# Recognizing a bacterial helix-turn-helix regulator with an antibody Fv

A glutamate on one of the target's helices stood out in this site, its carboxylate approached by both antibody chains at once. The target was a bacterial helix-turn-helix transcriptional regulator, and the binder an antibody Fv. All structures and binding outcomes described here came from computation, and none was measured.

Target sequence: MIVANTKLLKTERVKRGLSKTDLAKKLGVNHSVIVRVEQAKGTSPRTAKAICDFFNLPFEELFTIVEQPSGR

Starting Fv: VH: QVQLQQPGTELVNPGASLKMSCKTSGYTFTKYFVHWVKQTPGQGLEWIGAILPGFDIISYSQKFKGKATLTTDTSSSTAYMQLSSLTSEDSAVYYCARANQRAMDYWGQGTSVTVSS VL: QIVLTQSPSSLAVSVGEKVTLSCKSSQSLVSPSSGQNALAWYQQKSGRSPKLLLHWASTRASGVPDRFTGSGSGTDFTLTISSVKAEDLAVYYCQQYYTMQRTFGGGTKLEIK

In silico complex, binder last:
Amino acid sequence: MIVANTKLLKTERVKRGLSKTDLAKKLGVNHSVIVRVEQAKGTSPRTAKAICDFFNLPFEELFTIVEQPSGR
Amino acid sequence: QVQLQQPGTELVNPGASLKMSCKTSGYTFTKYFVHWVKQTPGQGLEWIGAILPGFDIISYSQKFKGKATLTTDTSSSTAYMQLSSLTSEDSAVYYCARANQRAMDYWGQGTSVTVSS
Amino acid sequence: QIVLTQSPSSLAVSVGEKVTLSCKSSQSLVSPSSGQNALAWYQQKSGRSPKLLLHWASTRASGVPDRFTGSGSGTDFTLTISSVKAEDLAVYYCQQYYTMQRTFGGGTKLEIK
Repeated sequence: MIVANTKLLKTERVKRGLSKTDLAKKLGVNHSVIVRVEQAKGTSPRTAKAICDFFNLPFEELFTIVEQPSGR
Repeated sequence: QVQLQQPGTELVNPGASLKMSCKTSGYTFTKYFVHWVKQTPGQGLEWIGAILPGFDIISYSQKFKGKATLTTDTSSSTAYMQLSSLTSEDSAVYYCARANQRAMDYWGQGTSVTVSS
Repeated sequence: QIVLTQSPSSLAVSVGEKVTLSCKSSQSLVSPSSGQNALAWYQQKSGRSPKLLLHWASTRASGVPDRFTGSGSGTDFTLTISSVKAEDLAVYYCQQYYTMQRTFGGGTKLEIK
């Protein structure tokens, strides 16, 4: 399960003057996707990559892989 | 014992494609990025891209987009790089390396690729 | 793209001398999550693959002798070899991992007189 470093992600978004809705539009995803990511819910590899590409930060900076048997 | 094994040499024709392997052992393959690095004589080290096996999170150097394609086979713990439309400029040594805490702590021995007519 | 500039491009020293190699980055390499500098140093001997010497600018990789030390922060980094041995003949590369797009310095060739 891929989980965001939520403190860093929020800081980087806010630094750029972006609301969660703004970021969702920039990434071409639903607003609820960004809300869940910033709540430390699991995310898809596609969404994680899109976020890393947008912020120009490596995966290991913004995300952690958590060993969870249940789908989150 | 962490190991990354690469074929030693590849001789290929211009215009062909080449898929080279990086067979890993001694660690959990899906836990670490595998990076690919090109080295030509006198030009040092160039980063090509990286892949996280299992999740298939892939990043490419801008220079190598469209040239290199990274894949993995998790059942055999093997990473692959395919180079397309080969020219003499692709003649180089190609390394695979494991990233741990983002630095490349284990490297393959390199595959020497020669593109000739 | 982050550019790393290494200097000198080459140097020759005697066994036992102190060597200082420079790596300068076009932007700060301070990791926003850890506060550490996202810079590695590699040693490459002729005919061999690169070997990790240091990561996070100053942390030695396993098995690396303590004569190899790293220092610096932000944009300016130094690899120091306190007393050079004949086996230290190699090219030394710095490499940033601040972004997913890794870049290497051009290398410094160390020769032994």

Numbering runs sequentially along each chain. Binder residues carry the label VH or VL, and unlabelled residues belong to the target. The glutamate was Glu61, which followed Phe59, Glu60 and a loop running from Asn56 to Pro58. Each step was built on the current lead, initially the starting Fv, and compared with it.

## The surface from Pro58 to Glu60

The first step changed VH phenylalanine 33 to asparagine, removing a CDR-H1 ring that lay against Phe59 and Glu60. The predicted grip on the target loosened. The amide hydrogen-bonded to Glu60, and VL Arg102 settled against Pro58, but the packing on Phe59 disappeared. An exposed hydrogen bond, competing with water, was probably poor payment for an aromatic contact.

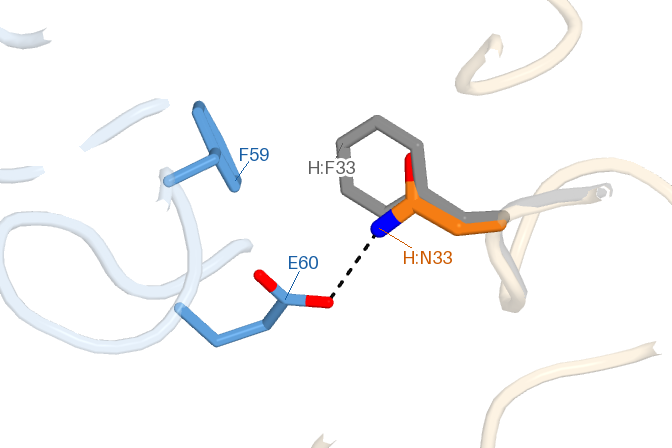
VH phenylalanine 33 to asparagine beside Phe59 and Glu60, with the old side chain gray, the new one orange and target residues blue. These views use one predicted model apiece and draw its polar contacts as dashes; only those that persist from model to model count as bonds in the text.

Next came VL arginine 102 to phenylalanine in CDR-L3, where the arginine only grazed Pro58 and Glu60. The computed outcome was a wash, and the lead stood. The ring rested on Pro58, and VL Met100 reached Asn56. Added packing may simply have offset the loss of a positive charge near an acidic surface.

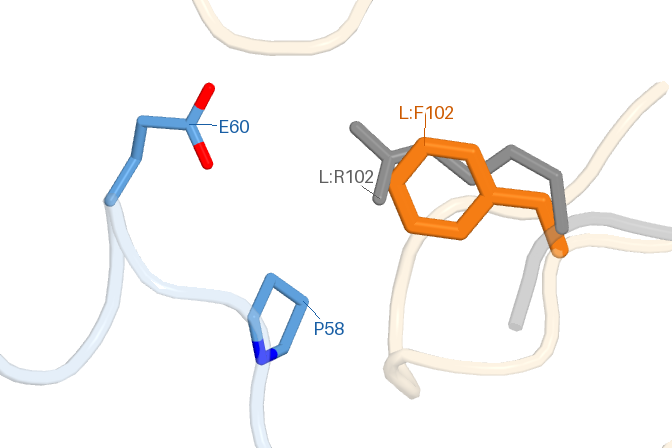
VL arginine 102 to phenylalanine, shown with Pro58 and Glu60.

## Glu61 and its neighbours

One step combined VL serine 31 to histidine with VL tyrosine 98 to phenylalanine. The serine, in CDR-L1, hydrogen-bonded to Glu61, while the tyrosine skimmed Leu57 and Pro58. Engagement was predicted to be severely impaired. The histidine touched Glu61 without a hydrogen bond, and VL Phe98 remained peripheral. VH Arg102 gained a bond to the Glu60 backbone, but VL Pro32 left Leu8 and Glu61, and VL Ser33 lost its backbone bond to Glu61. A disturbed CDR-L1 seemed the likely cause, although the two replacements were not separated.

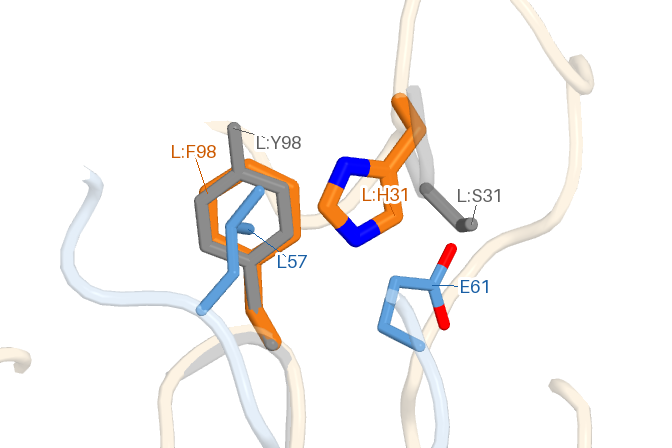
VL serine 31 to histidine and tyrosine 98 to phenylalanine near Leu57 and Glu61, with the old binder laid onto the new pose.

VL proline 32 to tyrosine altered a residue nestled against Leu8, Leu57 and Glu61. Taken alone, this variant was expected to bind less tightly than the current lead. The tyrosine kept Leu8 and offered Glu61 a backbone hydrogen bond, which proline cannot donate, but it lost Leu57. Proline's compact, rigid ring may have fitted the spot better.

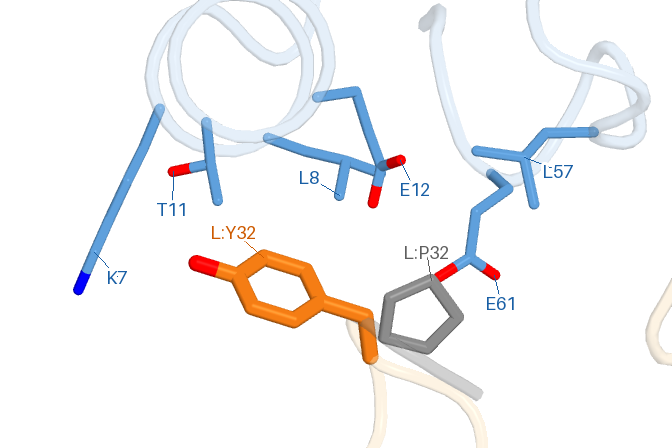
VL proline 32 to tyrosine among target residues including Leu8, Leu57 and Glu61.

VL serine 31 to arginine put a long cation in place of the hydroxyl bonded to Glu61. The bottom line was poorer predicted binding. The arginine did form a salt bridge with Glu61, but VL Pro32 lost its packing on that residue. Complementary charge apparently could not substitute for a short, well-placed donor.

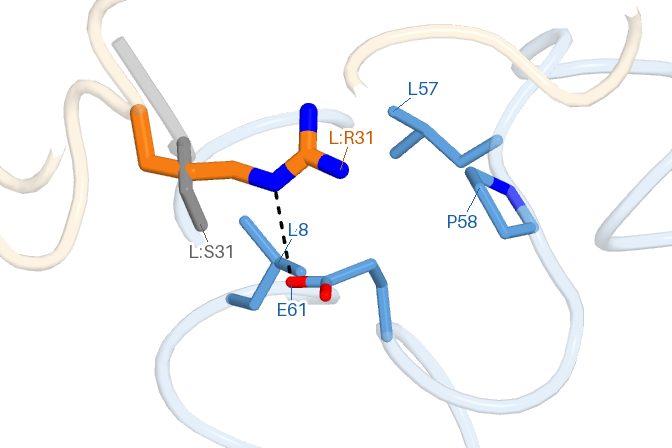
VL serine 31 to arginine near Leu8, Leu57, Pro58 and Glu61, with the old binder laid onto the new pose.

VL arginine 102 to tyrosine revisited the light contact with Pro58 and Glu60. The modelled grip stayed much as it was, and the replacement was not kept. Like phenylalanine, tyrosine lay on Pro58, and its hydroxyl found no target partner, suggesting a tolerant position.

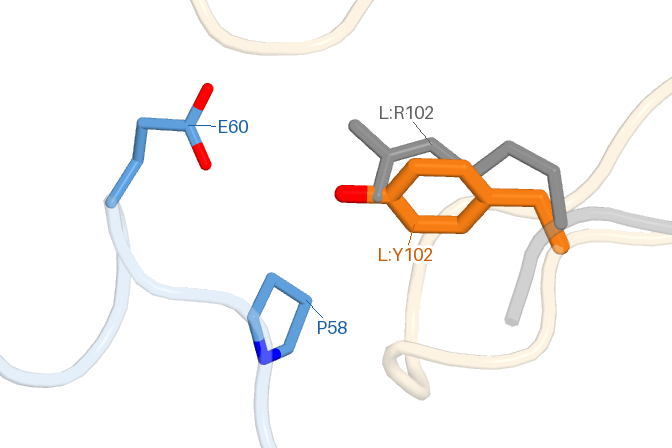
VL arginine 102 to tyrosine, shown with Pro58 and Glu60.

VH isoleucine 58 to leucine was paired with VL serine 33 to asparagine. The isoleucine bonded to Lys49 through its backbone, and the serine bonded to Glu61 through both backbone and side chain. Against the current lead, the prediction was a loss. Both backbone bonds survived, but the asparagine merely packed on Leu8 and Glu61. The missing side-chain hydrogen bond was a plausible cause, though the leucine could not be excluded.

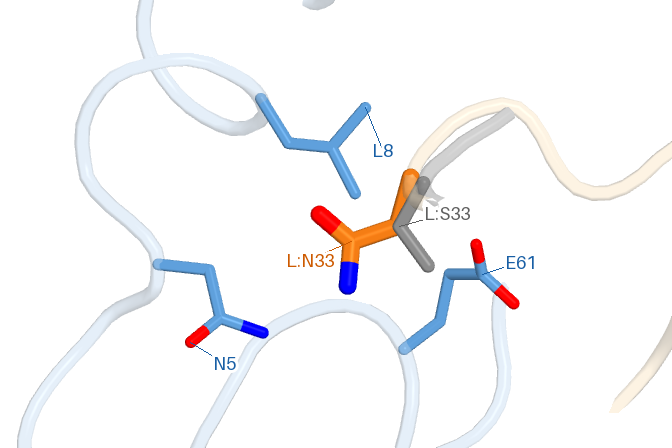
VL serine 33 to asparagine, shown with Asn5, Leu8 and Glu61.

## CDR-H2 and the two CDR3 loops

VH phenylalanine 55 to leucine changed the CDR-H2 residue covering a nonpolar patch of Ile2, Pro45 and Ile65. Predicted engagement was enhanced, and the variant became the current lead. Leucine retained all three partners. Elsewhere, VH Arg102 bonded to the Glu60 backbone, and VL Met100 packed on Asn56 and formed a backbone-to-backbone hydrogen bond with it. The smaller side chain may have let the whole Fv seat more closely.

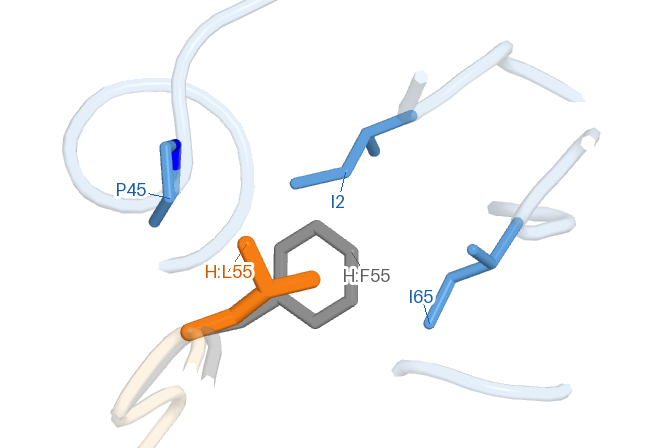
VH phenylalanine 55 to leucine, shown with Ile2, Pro45 and Ile65.

The following step joined VH leucine 52 to phenylalanine with VL proline 32 to isoleucine. In this lead, the leucine just brushed Ile65, and the proline lay on Leu8 and Glu61. The variant was expected to bind far less tightly. VH Phe52 packed on Ile65, while VL Ile32 touched Leu8 and Leu57 and made a backbone bond to Glu61. However, VH Leu55 lost Ile2, VH Arg102 lost its bond to the Glu60 backbone, and VL Thr99 lost Asn56. Either replacement could have shifted the fit, making local gains at a wider cost.

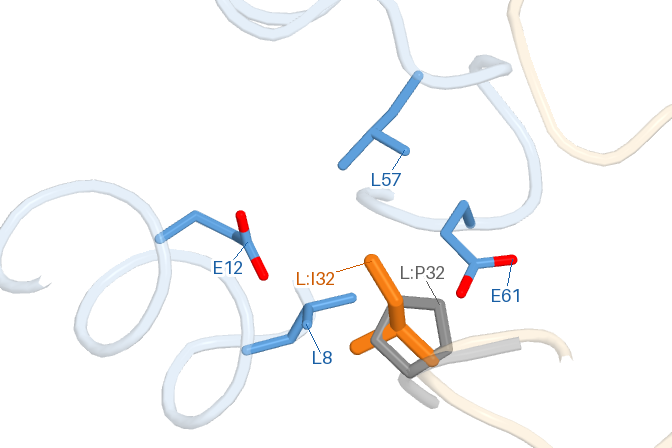
VL proline 32 to isoleucine, shown with Leu8, Glu12, Leu57 and Glu61.

VL threonine 99 to tyrosine enlarged a CDR-L3 residue resting on Asn56. The computed verdict was poorer binding. Tyrosine still packed on Asn56, but a salt bridge that VL Arg102 made with Glu60 in this lead disappeared. The bulky ring may have displaced the loop without finding a new partner.

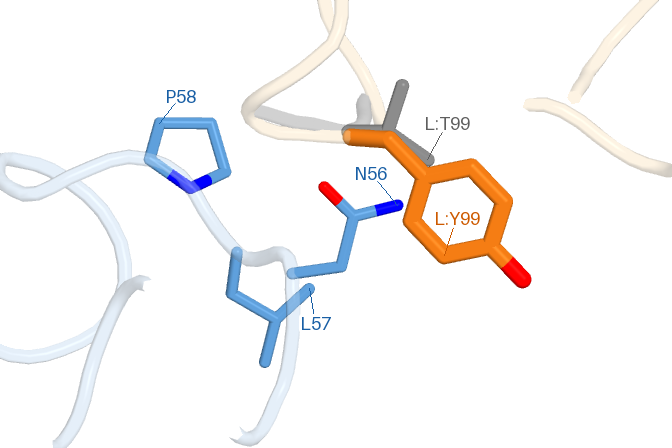
VL threonine 99 to tyrosine, shown with Asn56, Leu57 and Pro58.

VH isoleucine 58 to aspartate was then tried with VH arginine 102 to leucine. The isoleucine by now scarcely reached Lys49. The arginine, in CDR-H3, packed on Glu60 and Glu61, bonded to the backbone of the former and salt-bridged the latter. The predicted grip tightened, and both replacements entered the current lead.

The aspartate met Lys49 with a salt bridge and a backbone hydrogen bond, and the leucine lay on Pro58 and Glu60. VL Met100 and VL Gln101 gained backbone bonds to Asn56. These gains apparently outweighed the loss of the arginine's bonds, the VL Pro32 packing and VL Ser33 backbone bond on Glu61, and the VL Arg102 bridge to Glu60. Neither replacement could be credited individually.

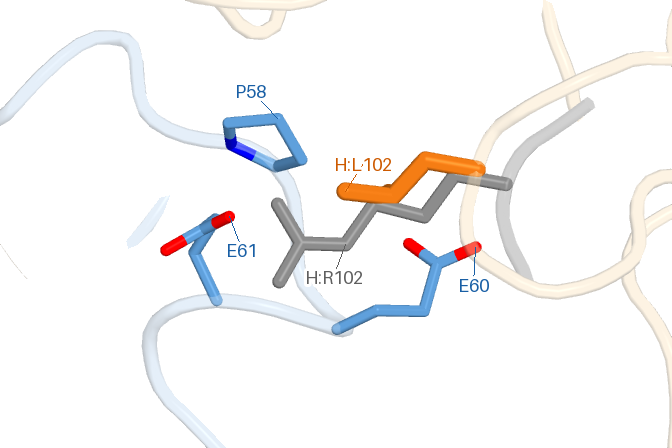
VH arginine 102 to leucine, shown with Pro58, Glu60 and Glu61.

Another step combined VH leucine 52 to glutamate with VL arginine 102 to tyrosine. The leucine sat at the edge of Ile65, and the arginine packed on Pro58. The computed outcome was a large loss. The variant had no reliably modelled binding position, so its contacts could not be read. Because the tyrosine had been neutral in an earlier lead, suspicion fell on the new charge near nonpolar Ile65, but this remained an inference.

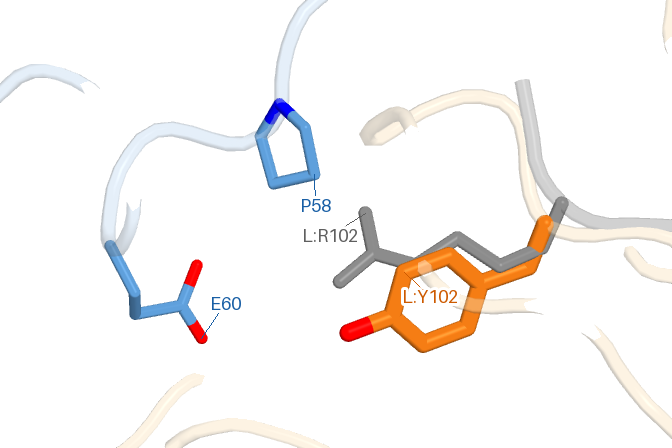
VL arginine 102 to tyrosine near Pro58 and Glu60, with the variant laid onto the earlier design's pose.

## Around Phe59, from Glu61 to the Asn56 loop

VL serine 33 to arginine exchanged a hydroxyl that still bonded to Glu61. Engagement was predicted to be preserved, and the lead kept its serine. The arginine packed on Glu61 and formed a salt bridge, seemingly an even trade. This position appeared to have room for a long partner to the carboxylate, unlike VL position 31.

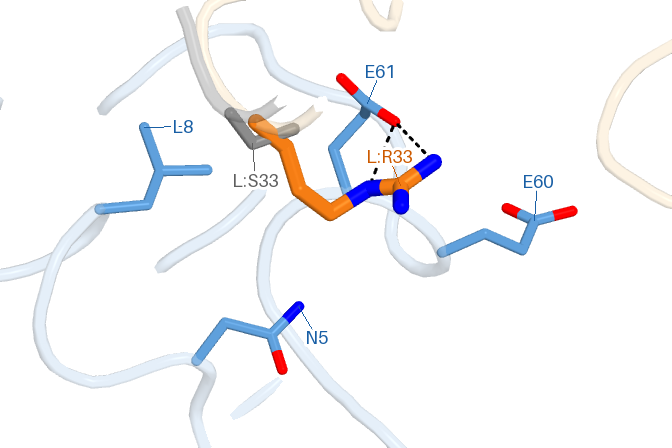
VL serine 33 to arginine, shown with Asn5, Leu8, Glu60 and Glu61.

VH isoleucine 57 to aspartate placed a charge where CDR-H2 packed on Pro45 and Phe59. This variant was expected to bind much less tightly than the current lead. The aspartate made only glancing contact with Lys49 and Phe59. VH Asp58 lost its salt bridge to Lys49, and VL Met100 lost a backbone bond to Asn56 and its packing on Leu57. A carboxylate was probably costly on this nonpolar surface, even with a lysine nearby.

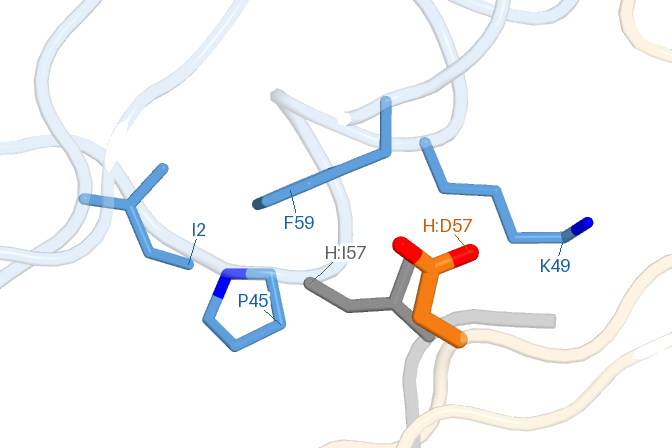
VH isoleucine 57 to aspartate, shown with Ile2, Pro45, Lys49 and Phe59.

VL methionine 100 to threonine shortened a residue that packed on Asp53, Asn56 and Leu57 and held Asn56 through backbone hydrogen bonds. Predicted binding was essentially unaffected, so the lead stood. Threonine kept its hold on Asn56 and bonded to the Leu57 backbone, while giving up packing on Asp53 and Leu57. The long side chain thus appeared dispensable.

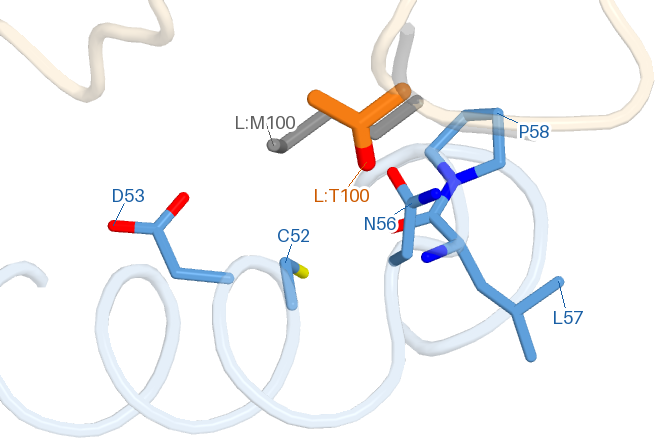
VL methionine 100 to threonine beside target residues including Asp53, Asn56 and Leu57.

VL serine 31 to valine substituted a branched hydrocarbon for the hydroxyl bonded to Glu61. The modelled grip loosened sharply. Valine hardly reached the glutamate, and VL Pro32 came away from Leu8. As with the other variants here, the position seemed to need both small size and a hydrogen-bond donor.

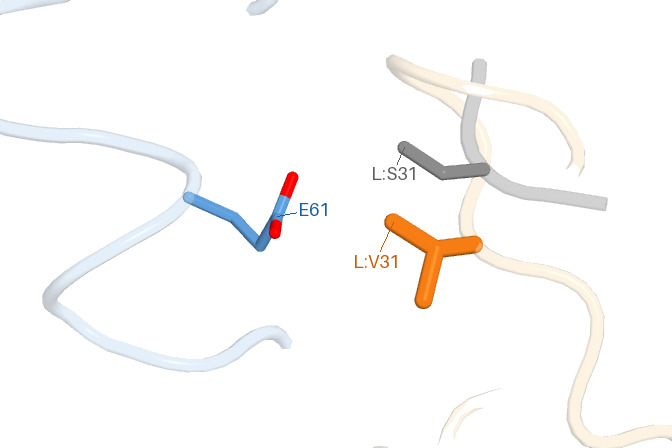
VL serine 31 to valine, shown with Glu61.

VH phenylalanine 33 to asparagine was tried again on the current lead, where the ring still lay on Phe59 and Glu60. The predicted outcome was a loss. Asparagine once more bonded to Glu60 and abandoned Phe59, suggesting that the value of the ring had survived the changes elsewhere.

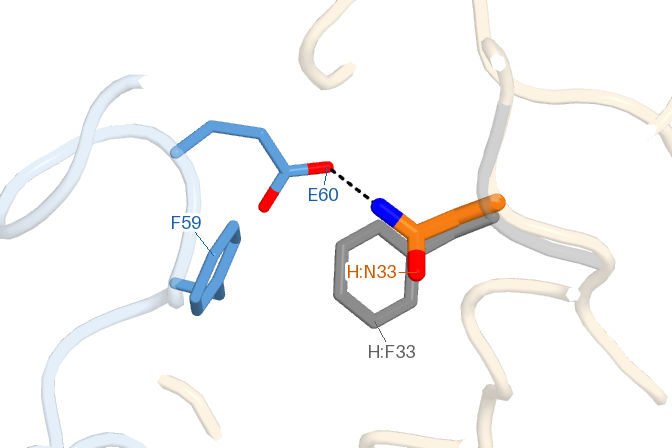
VH phenylalanine 33 to asparagine, shown with Phe59 and Glu60.

VL methionine 100 to serine returned to the residue that spanned Asp53, Asn56 and Leu57 and bonded to Asn56 through its backbone. Engagement was predicted to be enhanced, and the variant became the current lead. Serine kept those bonds and the packing on Asn56 and Leu57, releasing only Asp53. A small, unbranched side chain may have eased the backbone pairing, although the contacts did not explain its advantage over threonine.

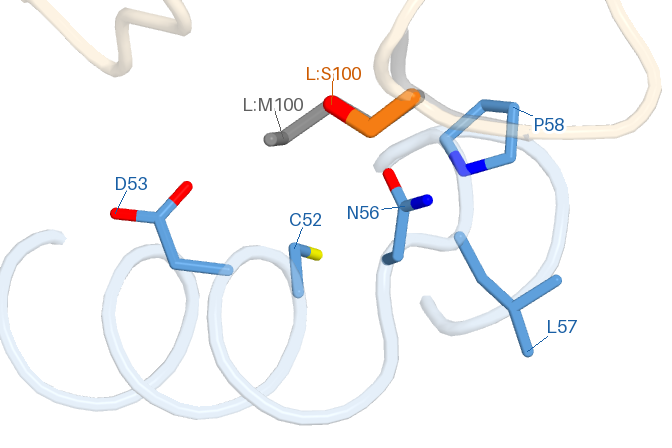
VL methionine 100 to serine beside target residues including Asp53, Asn56 and Leu57.

## What the site asked of a binder

This lead was the best design overall, with a confidently modelled interface and far better predicted binding than the starting Fv. It carried VH phenylalanine 55 to leucine, VH isoleucine 58 to aspartate, VH arginine 102 to leucine and VL methionine 100 to serine.

Final Fv: VH: QVQLQQPGTELVNPGASLKMSCKTSGYTFTKYFVHWVKQTPGQGLEWIGAILPGLDIDSYSQKFKGKATLTTDTSSSTAYMQLSSLTSEDSAVYYCARANQLAMDYWGQGTSVTVSS VL: QIVLTQSPSSLAVSVGEKVTLSCKSSQSLVSPSSGQNALAWYQQKSGRSPKLLLHWASTRASGVPDRFTGSGSGTDFTLTISSVKAEDLAVYYCQQYYTSQRTFGGGTKLEIK

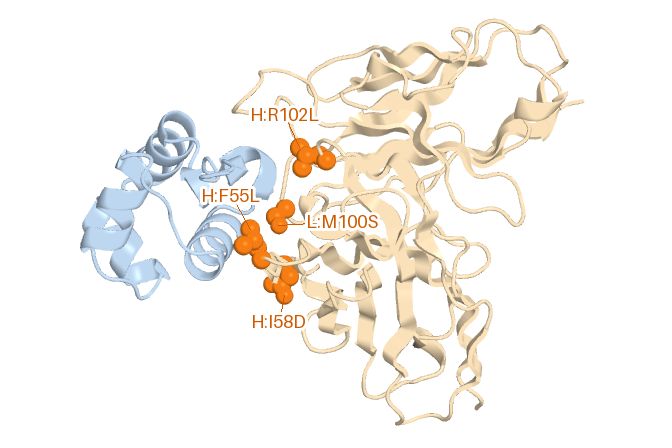
The whole final complex, with the target pale blue, the binder pale orange and side chains that differ from the start as orange spheres.

The predictions favored nonpolar cover from VH: an aromatic ring at position 33 against Phe59, isoleucine at 57 on Pro45 and Phe59, and leucine at 55 over Ile2, Pro45 and Ile65. Aspartate at VH 58, facing Lys49, and leucine at VH 102, on Pro58 and Glu60, were favored as a pair.

In VL, they favored small, well-placed residues: serine at 31 for Glu61, proline at 32 against Leu8, and threonine at 99 and serine at 100 along Asn56, where the CDR-L3 backbone supplied the hydrogen bonds. Position 33 accepted serine or arginine as a partner for Glu61, and position 102 tolerated arginine or an aromatic ring beside Pro58.

They disfavored polar residues at VH 33 and 57, bulky ones at VL 31, 32 and 99, and loss of the VL 31 hydroxyl. Both variants that altered VH Leu52 fared badly, though each carried a second replacement. A new hydrogen bond or salt bridge was not enough in itself, and the predictions favored replacements that let the Fv keep its nonpolar cover while pairing closely with the Asn56 loop.